Side chains at a nanobody interface with a Litoreibacter protein

The target, a tissue inhibitor of metalloproteinase from Litoreibacter: MISRKITATTAALAALLALPLAAQTTQCTFTTECFESESCTDTSFSMAIEQTEGKTALVSDAETVTASVGGSDTVRVYVGVTDSAFHLMSRAADGTARYSTHLYEGPMVVSYLGNCEGAD

The starting binder, a nanobody of 118 residues: EVQLVESGGGLVQPGGSLTLSCAASGFTLSSFSVAWYRQAPGKKRELVAGISDGGSANYMDSVKGRFTISRDNAKNSVYLQMNSLRAEDTAVYYCAAFSPHLKPKLYWGQGTLVTVSS

Modelled complex:
Amino acid sequence: MISRKITATTAALAALLALPLAAQTTQCTFTTECFESESCTDTSFSMAIEQTEGKTALVSDAETVTASVGGSDTVRVYVGVTDSAFHLMSRAADGTARYSTHLYEGPMVVSYLGNCEGAD
Amino acid sequence: EVQLVESGGGLVQPGGSLTLSCAASGFTLSSFSVAWYRQAPGKKRELVAGISDGGSANYMDSVKGRFTISRDNAKNSVYLQMNSLRAEDTAVYYCAAFSPHLKPKLYWGQGTLVTVSS
């Protein structure tokens, strides 16, 4: 009977430095505002899309809205729920953007047409 | 206290004129879009005119050329100049202020009555 002793060699641990995840910010500007069944008017409204560590938010000076991301290969969609409104935003690779908000103090929907910076 | 207060309503003859005022207190109106709505007895509320925070105005078809919306940010107010008034313009007029930010706010005034006499 042959007994084999296997000597375990301690493998050197490769120290992987934890690198911070890249943060990305995309600026969006909306120049048309539409109230429900009414004609649209000119407006000036801006937000940013911020992505950090797998999290996405819609951001303005007034608020940060945590968003879930979905959509298709050509149109990205963002959905956020806050204590004041439901938010839906979409953008295409060419910069075309659409944003709507459903106010809890309504019901009322307000829609916006605009553009985001391209980020292909 | 946040308030949006309409004034300037009253009784006027057909063909006459009125100026409605919408004054804000407790907040700065300059960052808000403002609209005038009206509601006649037994009718649904309808948008009459709107003005964006940048000063762009729009009007319902039946008031174009007769009504003018304007804003004076120094007075924290919006105005509706109503000319060539008709009986069908009789209604309670409301102003509403809406902020287009990601934390939207909607304020309504209490209304001011406009009566165009028969």

The site lies across target strands that carry Phe35, Phe45, Leu58, Val65, Leu103 and Tyr112, along with acidic Glu33 and Glu63. A polar target loop from Glu38 to Ser44 adjoins them. The binder starts with CDR3 on the strands, CDR2 and framework Leu47 against the loop, and Ser33 of CDR1 hydrogen-bonded to target Glu33. Numbering is sequential along each chain and follows no antibody scheme.

Nothing is measured in the laboratory: all structures and outcomes are computed predictions. Each variant is made from, and compared with, the best design so far, called the template.

The first variant has tyrosine in place of Ser52, lysine in place of Asn58 and isoleucine in place of Pro100. In the template, the serine hydrogen-bonds to the backbone of target Asp42, the asparagine touches target Thr41, and the proline rests on target Phe45 and Tyr112. Predicted affinity is much lower. No reliable pose emerges, so contacts cannot explain the loss.

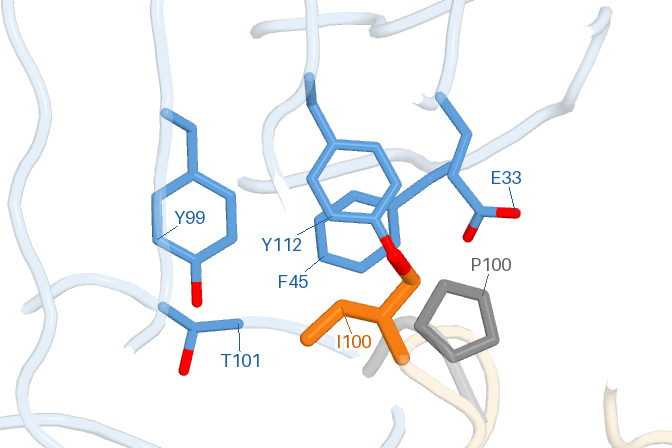
Isoleucine (orange, new) in place of Pro100 (gray, old), beside target Phe45, Tyr99 and Tyr112 (blue). In every panel, a dashed line is a polar contact in that particular model; the discussion ignores those that don't recur across predictions.

The second variant puts lysine in place of Ser52, isoleucine in place of Phe98 and isoleucine in place of Leu102. Phe98 lies against target Phe35, Leu103 and Val110, while Leu102 sits among target residues including Met47, Leu58 and Val65. This combination has lower predicted affinity. Its pose is uncertain, though isoleucine's branch near the backbone may fit these surfaces poorly.

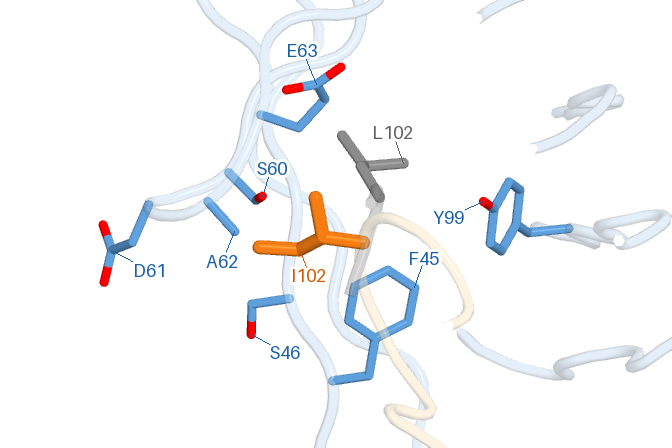
Isoleucine in place of Leu102, laid onto the template's pose, near target Phe45, Ser60 and Glu63.

Next come tyrosine in place of Ser52, leucine in place of Pro100 and isoleucine in place of Leu102, altering the contact with target Asp42 and both of those CDR3 packing sites. Predicted affinity is far lower. The binder cannot be placed with confidence, and no single mutation can be blamed.

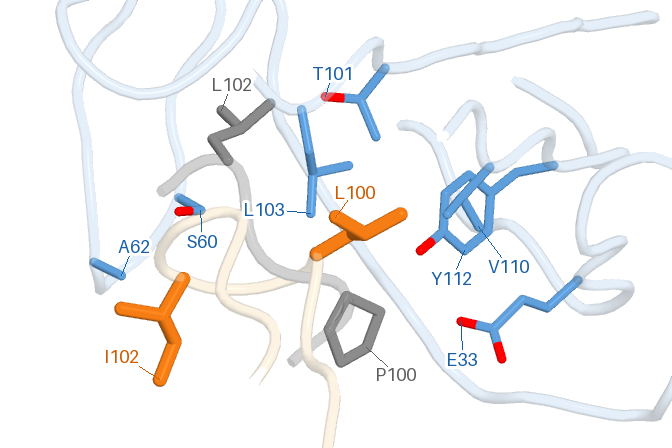
Isoleucine in place of Leu102 and leucine in place of Pro100, laid onto the template's pose, near target Ser60 and Tyr112.

Serine in place of Lys103 shortens a CDR3 side chain that leans on target Glu63. The result is lower predicted affinity. Losing a positive charge beside an acid may be costly in this template, but there is no dependable pose to support that inference.

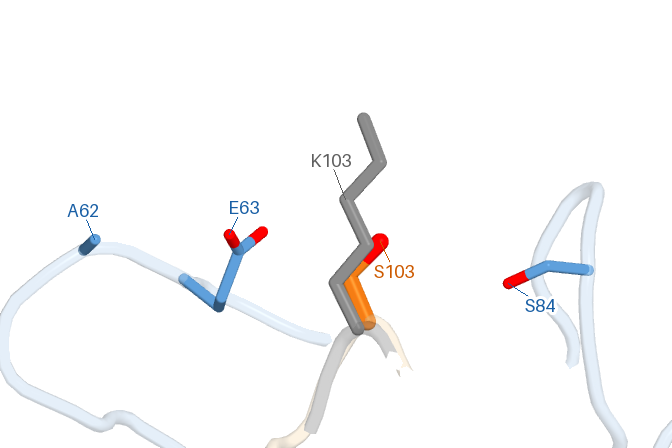
Serine in place of Lys103, with target Ala62, Glu63 and Ser84.

The fifth variant has isoleucine in place of His101, serine in place of Leu102 and arginine in place of Lys103. The histidine only grazes target Phe45 and Ala62, whereas the leucine is well surrounded and the lysine meets target Glu63. Predicted affinity comes out much lower, with the pose unresolved. Removing the leucine's hydrophobic surface is a plausible cause, though it is not tested alone.

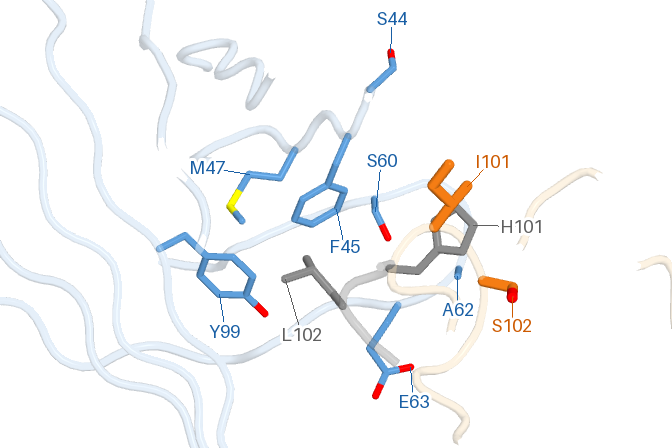
Serine in place of Leu102 and isoleucine in place of His101, laid onto the template's pose, near target Phe45, Met47 and Ala62.

Glycine in place of His101 removes the side chain that skims target Phe45 and Ala62. Predicted affinity is much higher, and this variant becomes the template. The glycine backbone hydrogen-bonds to target Tyr99. In the binder framework, Tyr37 gains a hydrogen bond to target Glu36 and Arg45 one to the backbone of target Pro107, while Ser52 loses its bond to target Asp42. Glycine's small size and backbone freedom probably let CDR3 settle differently, shifting the wider interface.

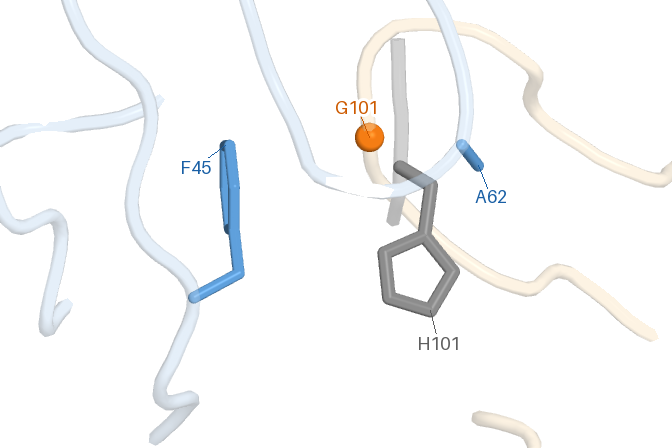
Glycine in place of His101, with target Phe45 and Ala62.

Alanine in place of Asn58 trims a CDR2 residue that now touches target Ser39 and hydrogen-bonds to the backbone of target Cys40. The variant has higher predicted affinity and is carried forward. Alanine keeps the contact with target Ser39, and binder Leu102 gains packing against target His87. The lost bond may have been worth little, since a polar group must shed water to form one.

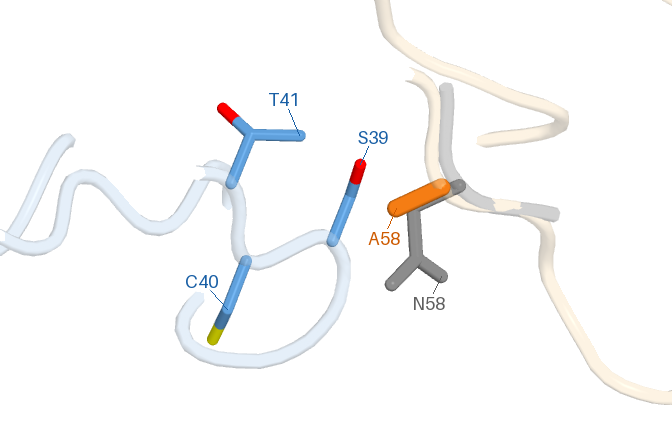
Alanine in place of Asn58, with target Ser39, Cys40 and Thr41.

Phenylalanine in place of Gly50 adds a ring where CDR2 scarcely reaches target Ser39 and Thr41. Predicted affinity is far lower. The ring meets target Phe35 and Thr41, but binder Ser33 loses its packing on target Phe35, and binder Tyr37 and Leu47 lose theirs on target Glu36. A rigid ring here seems to make its contacts at its neighbours' expense.

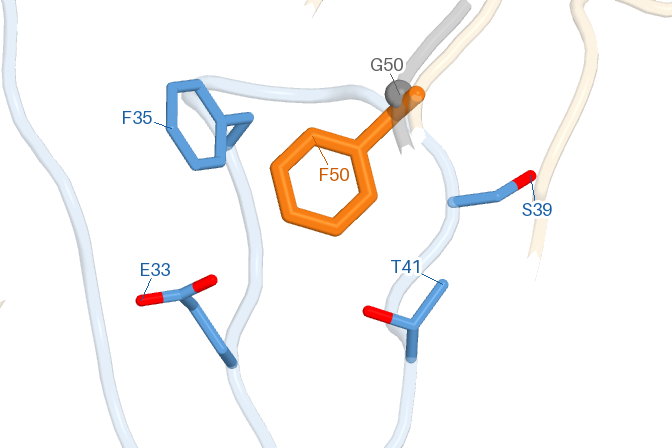
Phenylalanine in place of Gly50, with target Phe35, Ser39 and Thr41.

The ninth variant combines tyrosine in place of Ser56, leucine in place of Phe98 and glutamine in place of Leu102. Ser56 touches target Thr41, Phe98 covers the patch around target Phe35, and Leu102 nestles against target Leu58, Val65 and His87. Much lower predicted affinity follows, without a trustworthy pose. A polar amide may suit the leucine's largely hydrophobic pocket badly, although the other mutations could contribute.

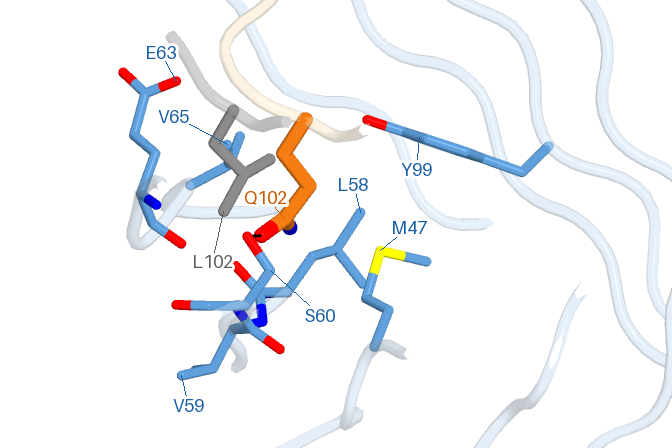
Glutamine in place of Leu102, with target Met47, Leu58 and Val65.

Threonine in place of Ala57 enlarges a residue in only marginal contact with target Thr41. Predicted affinity is lower. Threonine stays just as marginal, and binder Ser56 gains a hydrogen bond to the backbone of target Asp42, so the contacts do not explain the result.

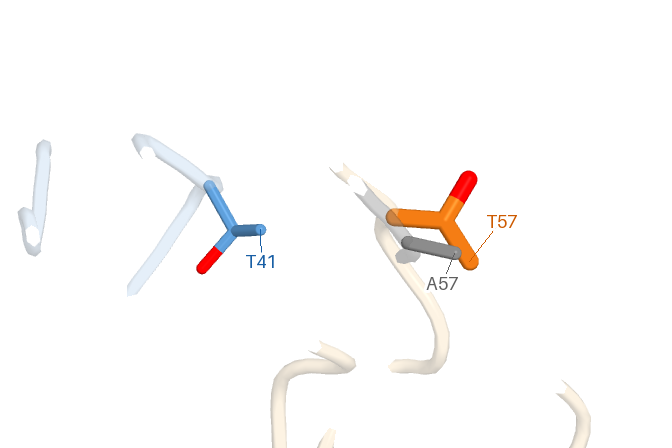
Threonine in place of Ala57, with target Thr41.

Another variant brings leucine in place of Gly54, alanine in place of Pro100 and asparagine in place of Lys103. The glycine has no steady partner, the proline lies on target Phe45 and Tyr112, and the lysine on target Glu63. Together they give lower predicted affinity. Leucine reaches target Asp42 and Thr43, alanine keeps the proline's partners, and asparagine adds a hydrogen bond to target Ser84, while binder Leu102 stops packing on target His87. Losing proline's rigidity or lysine's charge may outweigh the additions.

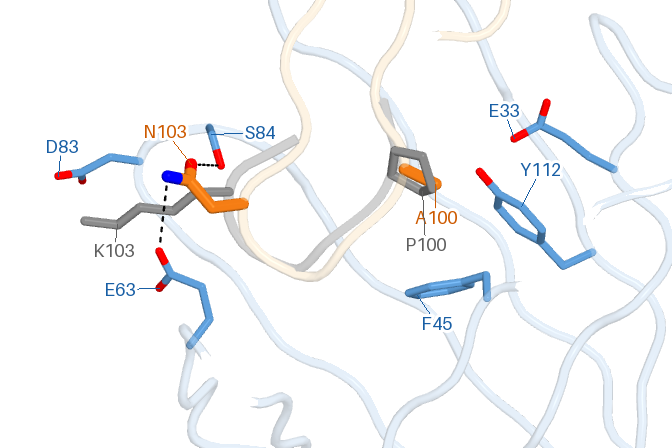
Alanine in place of Pro100 and asparagine in place of Lys103, with target Phe45, Glu63, Ser84 and Tyr112.

Threonine in place of Ser56 adds a methyl group to a residue resting on target Thr41. Predicted affinity is essentially unchanged, and the template keeps serine. Threonine retains that contact, and both it and binder Ser52 hydrogen-bond to target Asp42. These bonds perhaps only replace similar ones to water.

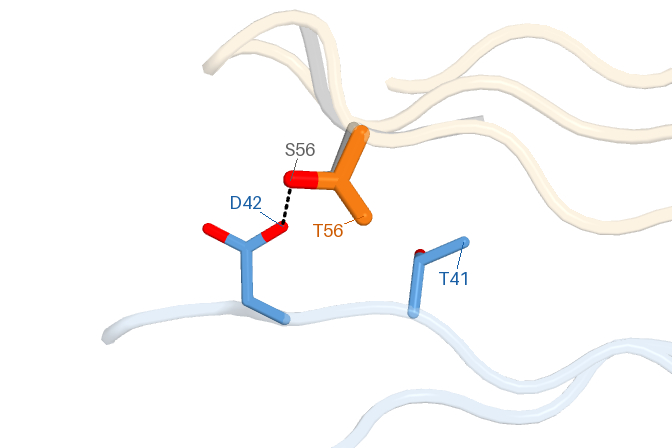
Threonine in place of Ser56, with target Thr41 and Asp42.

Threonine in place of Ser33 makes the same chemical change in CDR1, where serine hydrogen-bonds to target Glu33 and touches target Phe35. Here predicted affinity is much lower. Threonine keeps those contacts, but binder Ala35 comes away from target Phe35 and binder Tyr37 from target Glu36. The extra methyl may wedge the neighbouring surfaces apart.

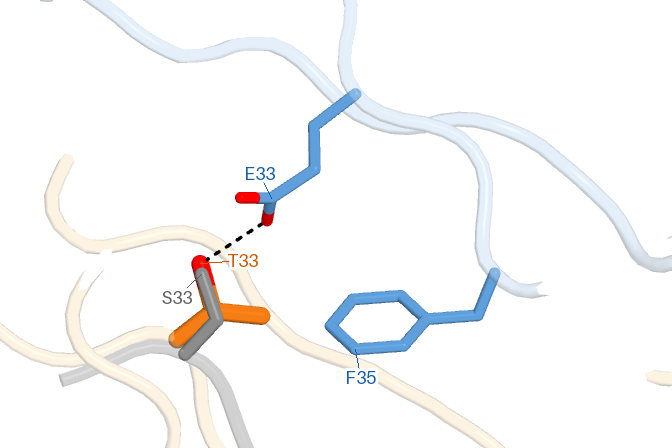
Threonine in place of Ser33, with target Glu33 and Phe35.

Glutamine in place of Pro104 replaces a CDR3 ring seated on target Ala85 and Leu103. This variant's predicted affinity is far lower. Glutamine lies against target Thr101 and Leu103, and binder Leu102 loses both its packing and its backbone hydrogen bond with target His87. Proline probably holds the loop in a shape that positions the leucine.

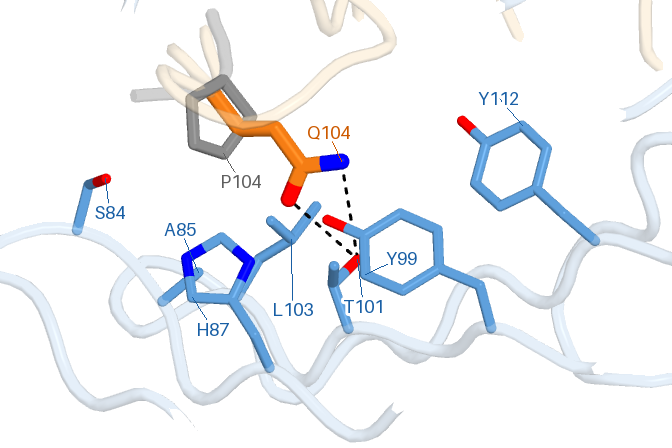
Glutamine in place of Pro104, with target Ala85, His87, Thr101 and Leu103.

The fifteenth variant has arginine in place of Gly50, leucine in place of Gly54 and serine in place of Lys103. The glycines have little or no target contact, and the lysine leans on target Glu63. Predicted affinity is higher, and all three mutations enter the template. Arg50 lies on target Phe35 and forms a salt bridge with target Glu38, which binder Tyr37 and Leu47 now also engage. Leu54 covers target Asp42, Thr43 and Ser44, and Ser103 hydrogen-bonds to target Glu63 through both backbone and side chain. Binder Ser33 loses its bond to target Glu33. Pairing with the acidic loop may be what helps, but arginine is never tested alone. Ser103 and Leu54 each appeared earlier in variants with lower predicted affinity, so their value may depend on their surroundings.

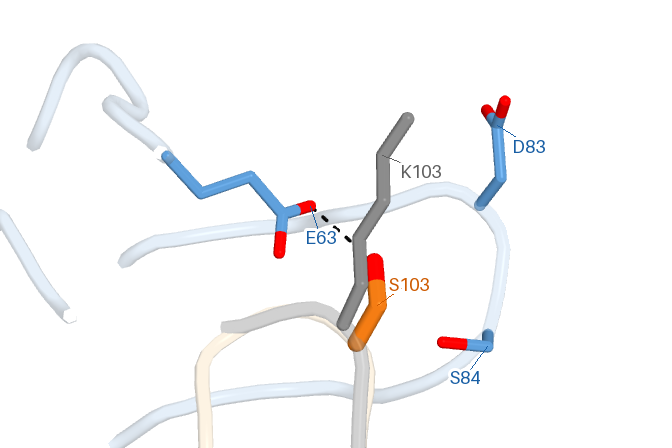
Serine in place of Lys103, with target Glu63, Asp83 and Ser84.

Next are alanine in place of Pro100, asparagine in place of Gly101 and proline in place of Leu106. Pro100 contacts target Phe45 and Tyr112, Gly101 now only brushes target Tyr99 and nearby residues, and Leu106 lies on target Leu103 and Met108. Predicted affinity is much lower. Asparagine touches target Ala62 and makes a backbone hydrogen bond to target Ser60, but alanine loses target Tyr112 and the new proline loses target Met108. Binder Arg50 switches its salt bridge from target Glu38 to Glu33. Each mutation alters backbone freedom, so a reshaped CDR3 is a likely cause.

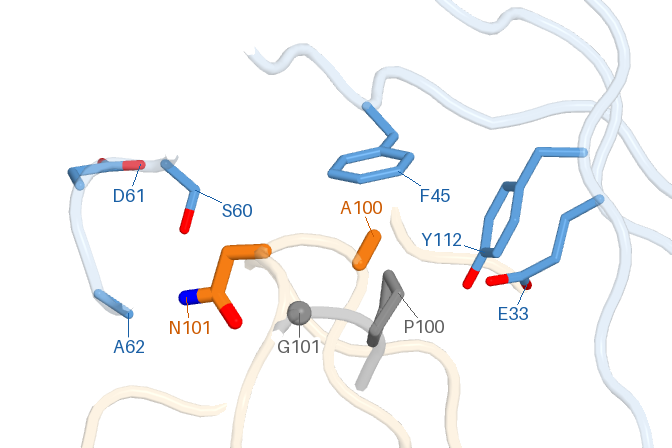
Asparagine in place of Gly101 and alanine in place of Pro100, with target Phe45, Ser60, Ala62 and Tyr112.

The seventeenth variant puts phenylalanine in place of Arg50, glutamate in place of Leu54 and arginine in place of Ser103. The old residues engage, respectively, target Phe35 and Glu38, target Asp42 to Ser44, and target Glu63. The outcome is far lower predicted affinity. Arg103 forms salt bridges with target Glu63 and Asp83, but Phe50 cannot pair with target Glu38, binder Tyr37 and Leu47 release that residue too, and Glu54 hardly reaches the target. A weakened grip on the acidic loop, perhaps with repulsion of the glutamate, appears to outweigh the new bridges.

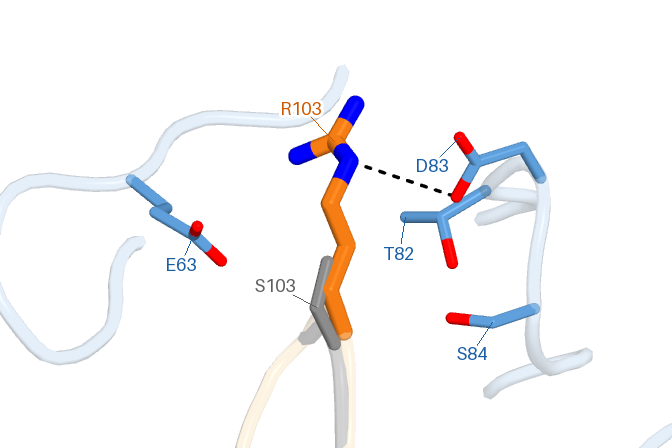
Arginine in place of Ser103, with target Glu63, Thr82 and Asp83.

The best design overall is the fifteenth variant, with much higher predicted affinity than the start. It carries Arg50, Leu54, Ala58, Gly101 and Ser103.

Its sequence: EVQLVESGGGLVQPGGSLTLSCAASGFTLSSFSVAWYRQAPGKKRELVARISDLGSAAYMDSVKGRFTISRDNAKNSVYLQMNSLRAEDTAVYYCAAFSPGLSPKLYWGQGTLVTVSS

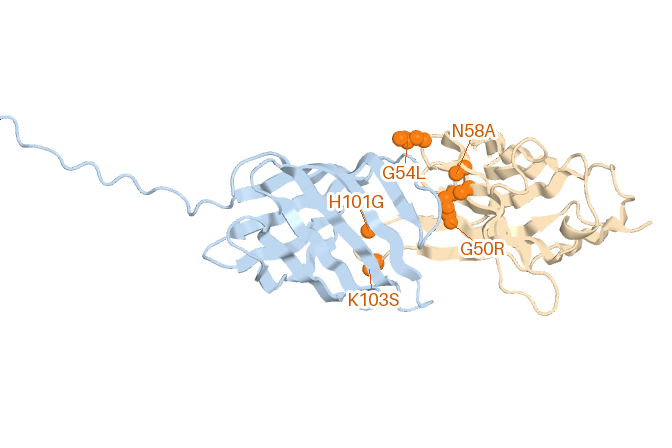
The whole final complex, with the target pale blue, the binder pale orange and the side chains that differ from the start as orange spheres.

Against this target, the predictions favor a hydrophobic CDR3 with a particular shape. Binder Phe98 covers target Phe35 and Val110, Pro100 meets target Phe45 and Tyr112, Leu102 fills the pocket by target Met47, Leu58 and Val65, and Pro104 and Leu106 rest on target Leu103. Single mutations give the clearest support to glycine at binder position 101 and proline at 104, while the other hydrophobic positions are tested only in combinations.

Facing the target's acidic loop, the predictions favor alanine at binder positions 57 and 58, and a small hydroxyl side chain at 52 and 56 beside target Asp42. They favor arginine at 50, leucine at 54 and serine at 103 as a set. They disfavor phenylalanine at binder position 50, threonine at 33, and combinations that make 102 polar, make 54 acidic or remove the proline at 100. An added hydrogen bond or salt bridge is no guarantee of higher predicted affinity, especially when existing contacts are lost along the way.